The target was Omega-protein from Enterobacteriaceae.

Target sequence: MRKIRCLFVLRDGAAGVFLAANTFPKSRETRAPLVEELLSLPRPSAGKNCVILADAPQQDPEGNKTMVRFSRKTKQQYVSSEKDGKATGWSAFYVDGKWVEGKK

Starting antibody Fv, with each chain numbered sequentially: VH: EVQLVESGAEVKKPGSSVKVSCKASGDTSNIVIISWVRQAPGQGLEWMGGILTVIDYTNYAQKFQGRVTITADESTSTAYMELSSLRSEDTAVYYCARESDDDVNDKNDDPDDDVWGQGTTVTVSS VL: QSALTQPASVSGSLGQSVTISCTGSSSDIGGQGSVSWYQQHPGKAPNLMIYDTIRASGVSNRFSGSKSGNTASLTISGLQAEDEADYYCSSFVGITTLVFGGGTKLTVL

Co-folded model of the target and the binder:
Amino acid sequence: MRKIRCLFVLRDGAAGVFLAANTFPKSRETRAPLVEELLSLPRPSAGKNCVILADAPQQDPEGNKTMVRFSRKTKQQYVSSEKDGKATGWSAFYVDGKWVEGKK
Amino acid sequence: EVQLVESGAEVKKPGSSVKVSCKASGDTSNIVIISWVRQAPGQGLEWMGGILTVIDYTNYAQKFQGRVTITADESTSTAYMELSSLRSEDTAVYYCARESDDDVNDKNDDPDDDVWGQGTTVTVSS
Amino acid sequence: QSALTQPASVSGSLGQSVTISCTGSSSDIGGQGSVSWYQQHPGKAPNLMIYDTIRASGVSNRFSGSKSGNTASLTISGLQAEDEADYYCSSFVGITTLVFGGGTKLTVL
């Protein structure tokens, strides 16, 4: 019996860029994309946020891959990194037309 | 559990400045926003400004632009709000409030990550 | 300044329900952003009650939040005497920029 693979597609909605299950709404599963995935996956049409996020740092200073985040309170997307499934504490934000990396 | 403790009450003369501190304890969040909100007697809540501490990024309400400075010192987990050229209408309680962002993959985040200081009463009188 | 609009006061009888509205622009309230609701008793700091549609820890299920178009609503069911307080809505409208409503005084009759 074949296992059904859960494929994800990029969406760029009012709450920002995320990966959604390709069977939506049957599966409502979503996840944060890696910044590198924004370069390789098919983009939604008129995806202005995807363009901005694709220009984010792809690695933190220690070489860990970066991923797209969304803050529900501030309605802002940003990028952060993980190591071994745990937040590293590094982040970057798009402010005043450029990406600004966190100091720690 | 995160707790915010503000500096003590102040009595000031018109034309002087006040600097209120807001020290966080028990918090290890990476993404922190400190907002400063005041409330004059009998009035509503009034946002003054905020700082995203990790990148030292501030915005101020237009009303206070040029009179307010908000800073943060990560080594002491303390944020500061300084208001200059004080007037009698600046008499108010000054609150700091802490917001943190959750991991985007954690859809069941605890809604208790919004914490307020106890308030600092600033009285401006001759 | 672009404030969120709340009624100045609302009232309800013990055991009944009331709804407090918070209206703003499409950028302030609309979309998938969140609106927070705070309760403030005299002489005390505001307490978070609702963040988006999620109750803060320890908040009774008599409190619920909703949003439709450019209006967010706080509904308090089964009114009790201790619900008498001022209620504020707020929303982030930028990365560090926050707006508040003018506040609503709830009177329990």

All structures and effects on binding described here were computed by a predictive model, not measured in a laboratory.

## Variant 1: light 95

Light Ile95→Val, in CDR-L3, was predicted to be neutral. Isoleucine had rested against target Gln76 and Phe93, whereas the shorter valine met target Gln76 and Val95. Trading one hydrophobic partner for another apparently gained nothing, and the starting design remained the baseline.

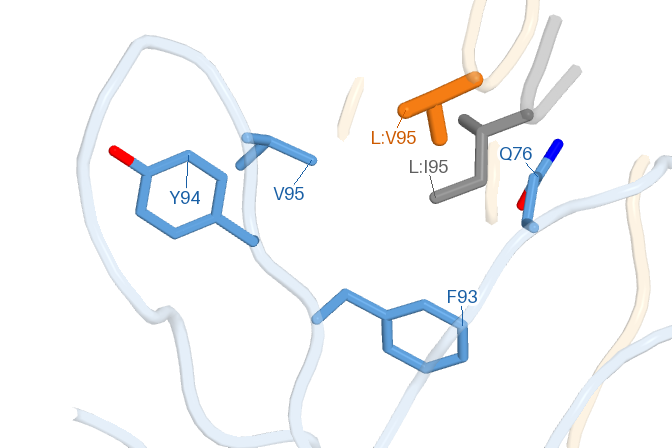
Light Ile95→Val, with the old side chain in gray, the new one in orange and target Gln76, Phe93 and Val95 in blue. The close-ups each come from a single predicted structure, whose polar contacts are dashed; the text goes by what most predictions agree on, which may be fewer bonds.

## Variant 2: heavy 101 and 102

Heavy Asp101→Ala and Asp102→Glu, both in CDR-H3, together ranked higher. Asp101 had hydrogen-bonded to target Ser71; alanine did so through its backbone and also touched target Thr74. Heavy 102 only grazed the target before and after.

Nearby, heavy Asp103 lost its salt bridge to target Arg69 but gained contact with target Phe70 and a backbone hydrogen bond to target Tyr78. Heavy Ile33 reached target Thr74, while light Phe92 left target Lys73. The loop may have settled more favorably, although neither replacement could be credited alone. Both entered the baseline.

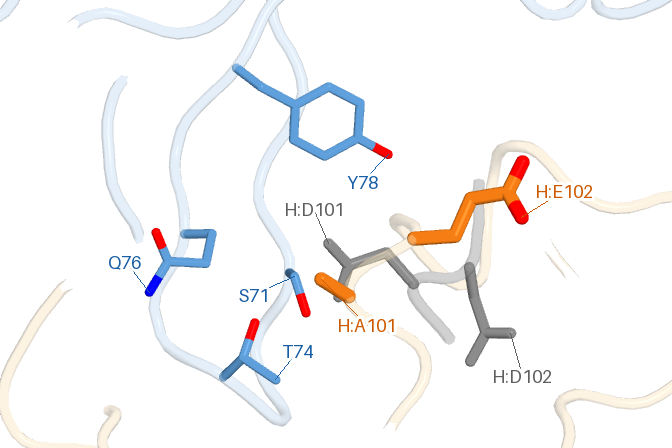
Heavy Asp101→Ala and Asp102→Glu beside target Ser71, Thr74 and Tyr78.

## Variant 3: light 34

Light Ser34→Arg, in CDR-L1, left predicted binding about the same and was not kept. Serine had skirted target Arg72, Lys73 and Lys75. Arginine lay against target Arg72, where repulsion between like charges may have offset the added packing.

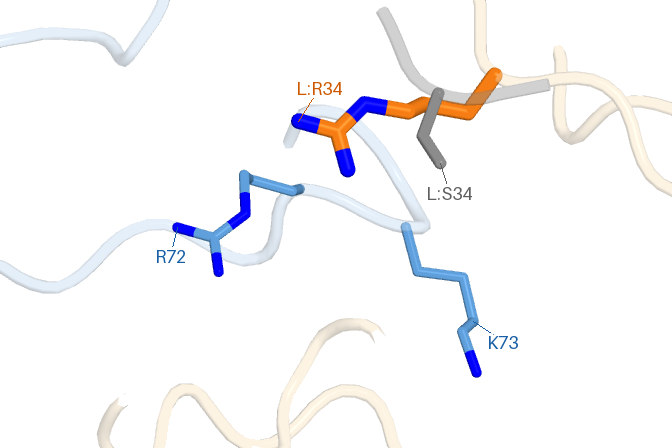
Light Ser34→Arg near target Arg72 and Lys73.

## Variant 4: light 95

With light Ile95→Trp, predicted binding was stronger. In the baseline, isoleucine touched only target Gln76, but tryptophan spread across target Ser71, Thr74, Gln76, Tyr78 and Phe93. Its broad indole ring probably covered a surface that neither isoleucine nor valine could span. This seemed to outweigh the loss of heavy-chain contacts with target Thr74 and of a hydrogen bond from the light Phe92 backbone to target Lys75. The variant became the baseline.

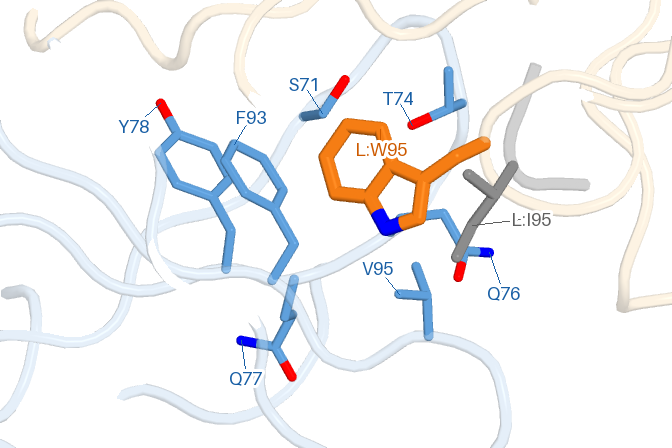
Light Ile95→Trp among target Ser71, Thr74, Gln76, Tyr78 and Phe93.

## Variant 5: light 33

Light Gly33→Ile, in CDR-L1, ranked level with the baseline and was set aside. Glycine had brushed target Lys75, and isoleucine found no lasting partner for its added hydrophobic surface.

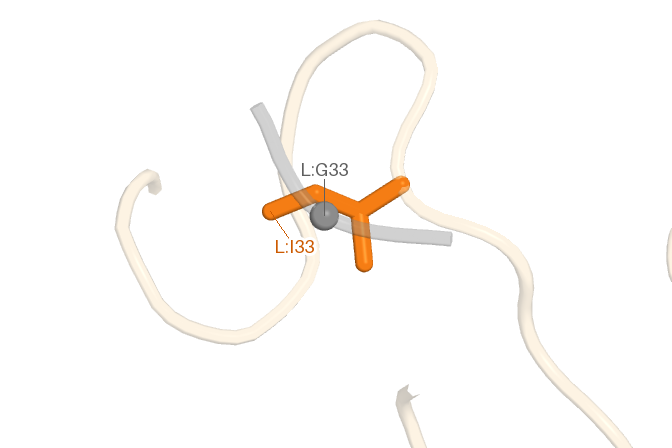
Light Gly33→Ile, with no target residue close enough to be drawn.

## Variant 6: heavy 55 and light 54

Heavy Ile55→Val in CDR-H2, combined with light Ile54→Asp in CDR-L2, was expected neither to help nor to hurt. Valine retained target Phe93 and Val100 but no longer reached target Val95, and aspartate gave up the isoleucine's contact with target Arg72. Heavy Tyr57 also lost its hydrogen bond to target Asp96. New hydrogen bonds from CDR-L3 to target Lys75 may have compensated. The baseline stood.

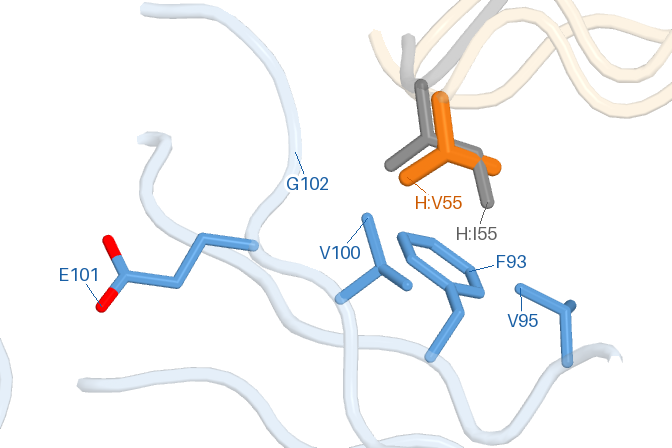
Heavy Ile55→Val beside target Phe93, Val95 and Val100.

## Variant 7: heavy 99 and 100

The CDR-H3 replacements heavy Glu99→Phe and Ser100→Lys were jointly predicted to be neutral and were not adopted. Phenylalanine lay against target Lys73 as glutamate had, while heavy 100 stayed at that residue's fringe. Heavy Asp114 formed a salt bridge with target Lys73, perhaps standing in for the removed acid.

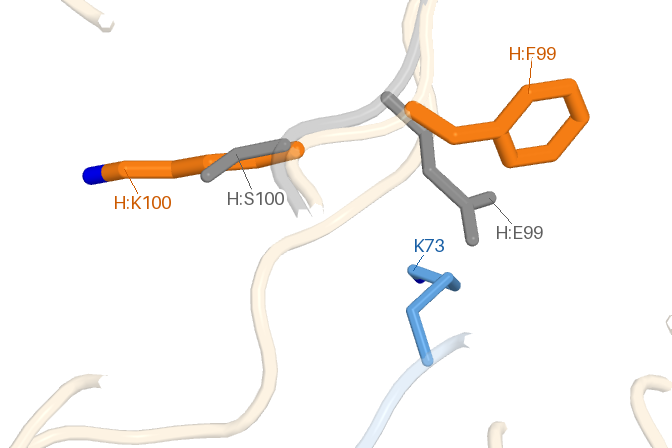
Heavy Glu99→Phe and Ser100→Lys near target Lys73.

## Variant 8: heavy 54 and light 32

Pairing heavy Val54→Ile in CDR-H2 with light Gln32→Phe in CDR-L1 made little difference to the ranking. Isoleucine kept target Phe93 and Gly102, but packing replaced the backbone hydrogen bond to target Lys103, whose salt bridge with heavy Asp56 also disappeared. Unlike glutamine, phenylalanine reached target Ala14, Ala15 and Phe70. Nonpolar gains may have balanced polar losses, and neither replacement was kept.

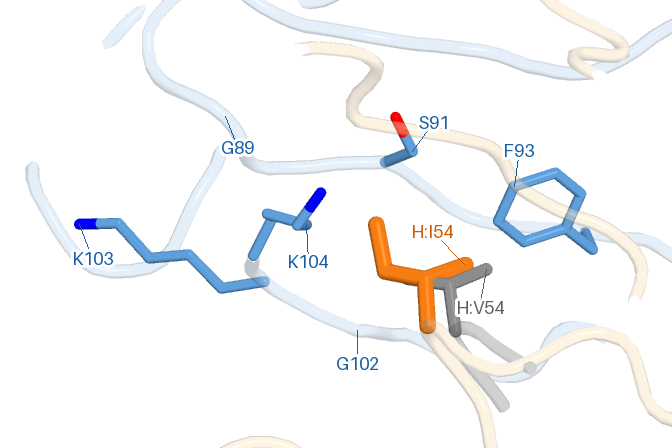
Heavy Val54→Ile beside target Phe93, Gly102 and Lys103.

## Variant 9: light 33

Predicted binding was essentially unchanged by light Gly33→Ser, so glycine stayed. Both residues made only glancing contact with target Lys75. Together with the isoleucine variant, this suggested that the position contributed little.

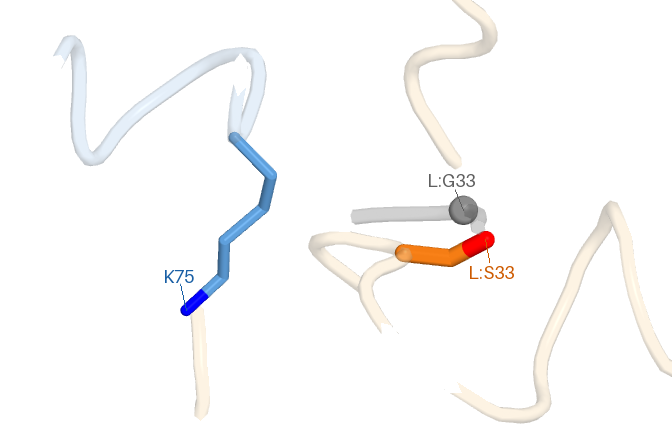
Light Gly33→Ser near target Lys75.

## Variant 10: heavy 30 and 114

Heavy Asn30→Ile in CDR-H1 and heavy Asp114→Ser in CDR-H3 together ranked alongside the baseline, which was retained. Packing against target Gly89 replaced the asparagine's hydrogen bond to that residue's backbone, and serine lost the aspartate's marginal contact with target Lys73. Neither original interaction appeared essential.

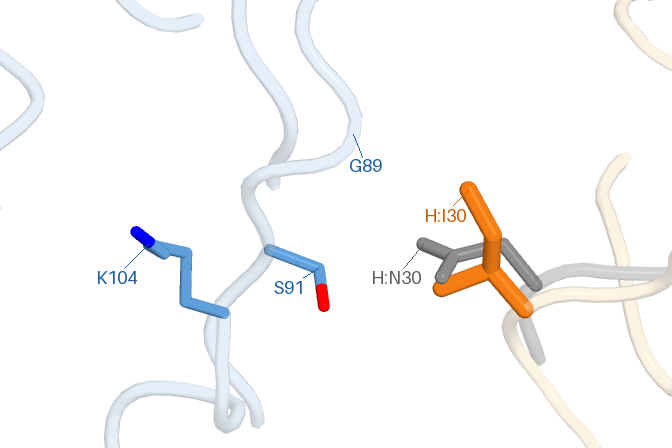
Heavy Asn30→Ile near target Gly89, Ser91 and Lys104.

## Variant 11: heavy 31

Heavy Ile31→Val, in CDR-H1, was predicted to be neutral and was not carried forward. Valine still met target Tyr78 and Phe93, so a smaller branched side chain seemed sufficient for this aromatic patch.

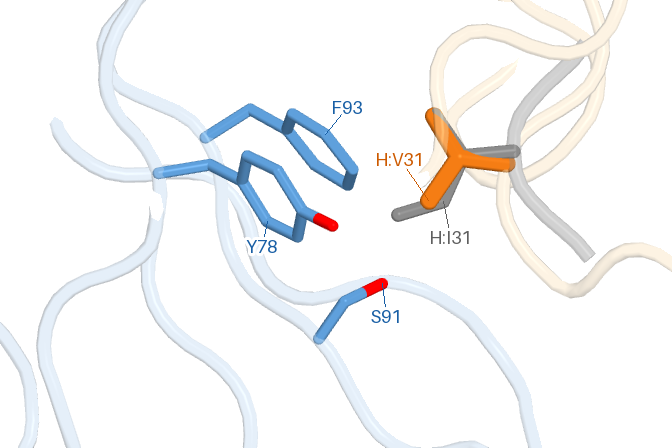
Heavy Ile31→Val beside target Tyr78 and Phe93.

## Variant 12: light 92

No appreciable effect was predicted for light Phe92→Ile in CDR-L3. Either side chain rested on target Thr74, suggesting that this contact did not require an aromatic ring. The baseline kept phenylalanine.

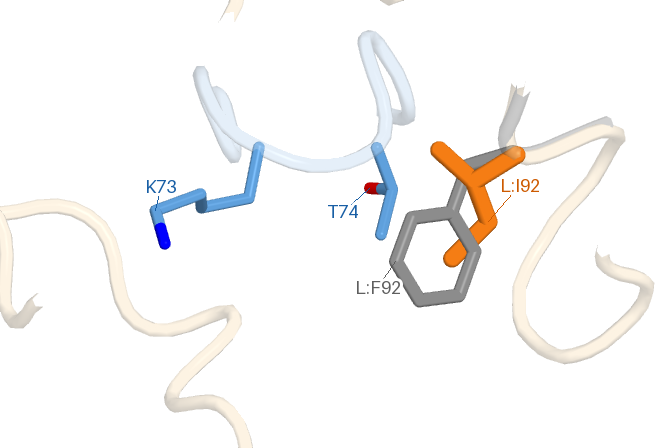
Light Phe92→Ile near target Lys73 and Thr74.

## Variant 13: heavy 111

Heavy Pro111→Asn, in CDR-H3, ranked about the same and was dropped. Neither residue consistently touched the target. Elsewhere in the loop, heavy Asp106 gained a salt bridge to target Arg69, without evident net benefit.

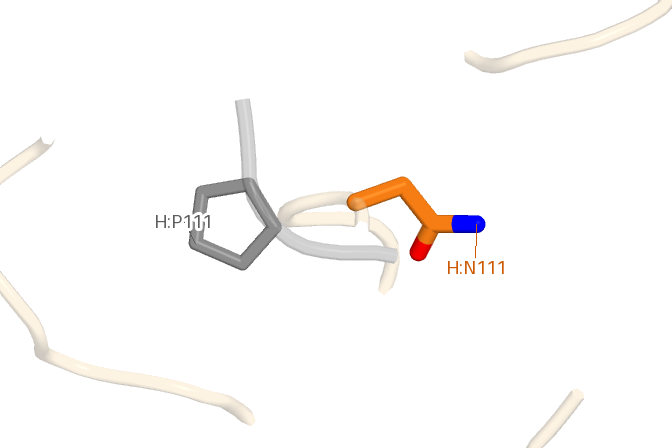
Heavy Pro111→Asn, with the old binder laid onto the new pose and no target residue close enough to be drawn.

## Variant 14: heavy 55 and 57

Heavy Ile55→Tyr and Tyr57→Phe, both in CDR-H2, were together predicted to be strongly deleterious and were rejected. Isoleucine had contacted target Phe93, Val95 and Val100, of which the new tyrosine kept only Val100. Phenylalanine at heavy 57 still touched target Val95 but, lacking a hydroxyl, lost the hydrogen bond to target Asp96, along with the packing there. Excess bulk at heavy 55, the missing polar group at heavy 57, or both could have been responsible.

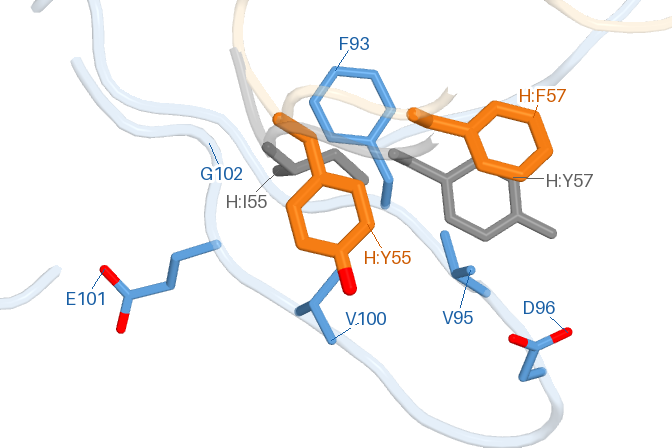
Heavy Ile55→Tyr and Tyr57→Phe beside target Phe93, Val95, Asp96 and Val100.

## Variant 15: heavy 57

Heavy Tyr57→Lys left predicted binding much as it was, and the baseline held. Lysine gave up the tyrosine's packing against target Val95 and Asp96 but replaced the hydrogen bond to Asp96 with a salt bridge. The ring therefore seemed dispensable when that acid still had a partner.

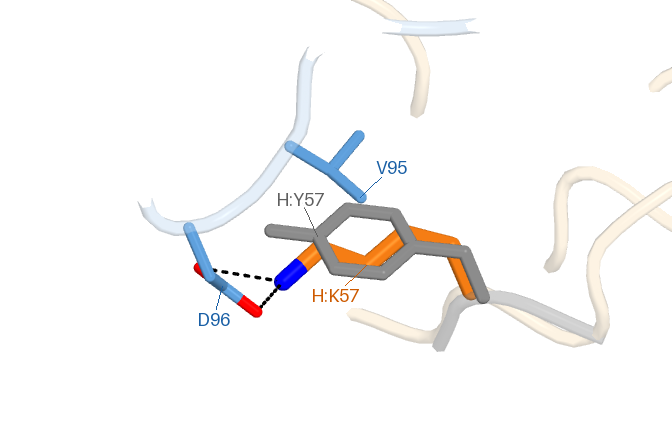
Heavy Tyr57→Lys near target Val95 and Asp96.

## Variant 16: heavy 57 and light 95

Heavy Tyr57→Lys combined with light Trp95→Arg ranked far lower and was discarded. The binder could not be placed reliably on the target, so its new contacts were unknown. Because the lysine alone had been neutral, the likely cause was the arginine, by itself or in combination. It removed the broad tryptophan ring and added positive charge where the baseline faced an already basic stretch of the target.

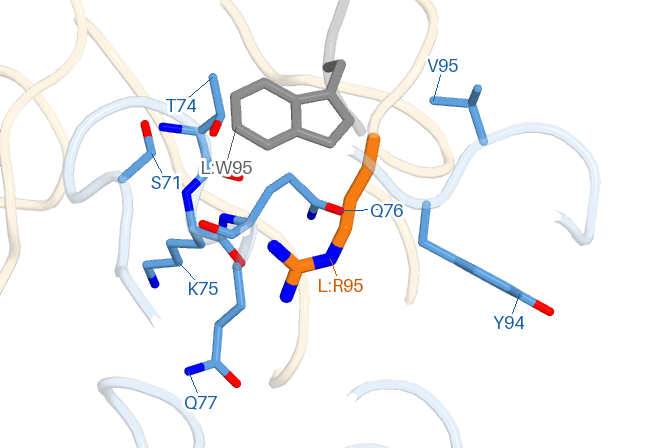
Light Trp95→Arg, with the variant laid onto the earlier design's pose, near target Ser71, Thr74, Lys75 and Gln76.

## The resulting design

Variant 4, carrying heavy Asp101→Ala, heavy Asp102→Glu and light Ile95→Trp, was the best design overall. It ranked far higher than the start, and its interface was predicted with moderate confidence.

Final sequence: VH: EVQLVESGAEVKKPGSSVKVSCKASGDTSNIVIISWVRQAPGQGLEWMGGILTVIDYTNYAQKFQGRVTITADESTSTAYMELSSLRSEDTAVYYCARESAEDVNDKNDDPDDDVWGQGTTVTVSS VL: QSALTQPASVSGSLGQSVTISCTGSSSDIGGQGSVSWYQQHPGKAPNLMIYDTIRASGVSNRFSGSKSGNTASLTISGLQAEDEADYYCSSFVGWTTLVFGGGTKLTVL

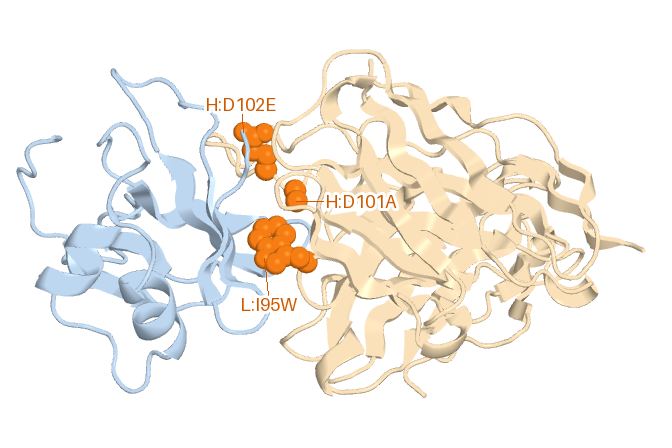
The whole final complex, with the target in pale blue, the binder in pale orange and side chains that differ from the start as orange spheres.

The predictions favored a binder that covered target Tyr78, Phe93 and their neighbors with hydrophobic side chains: tryptophan at light 95, supported by aliphatic residues at heavy 31, 52, 54 and 55. Exchanges between isoleucine and valine were tolerated wherever tried. In CDR-H3, they favored heavy Ala101 and Glu102 as a pair, with heavy Asp103 engaging target Arg69, Phe70 and Tyr78 in the final model. Heavy 57 accepted tyrosine or lysine, each able to partner target Asp96.

Added bulk in CDR-L1 brought no predicted gain. The changes to avoid were arginine at light 95, tested only alongside heavy Lys57, and the combination of tyrosine at heavy 55 with phenylalanine at heavy 57.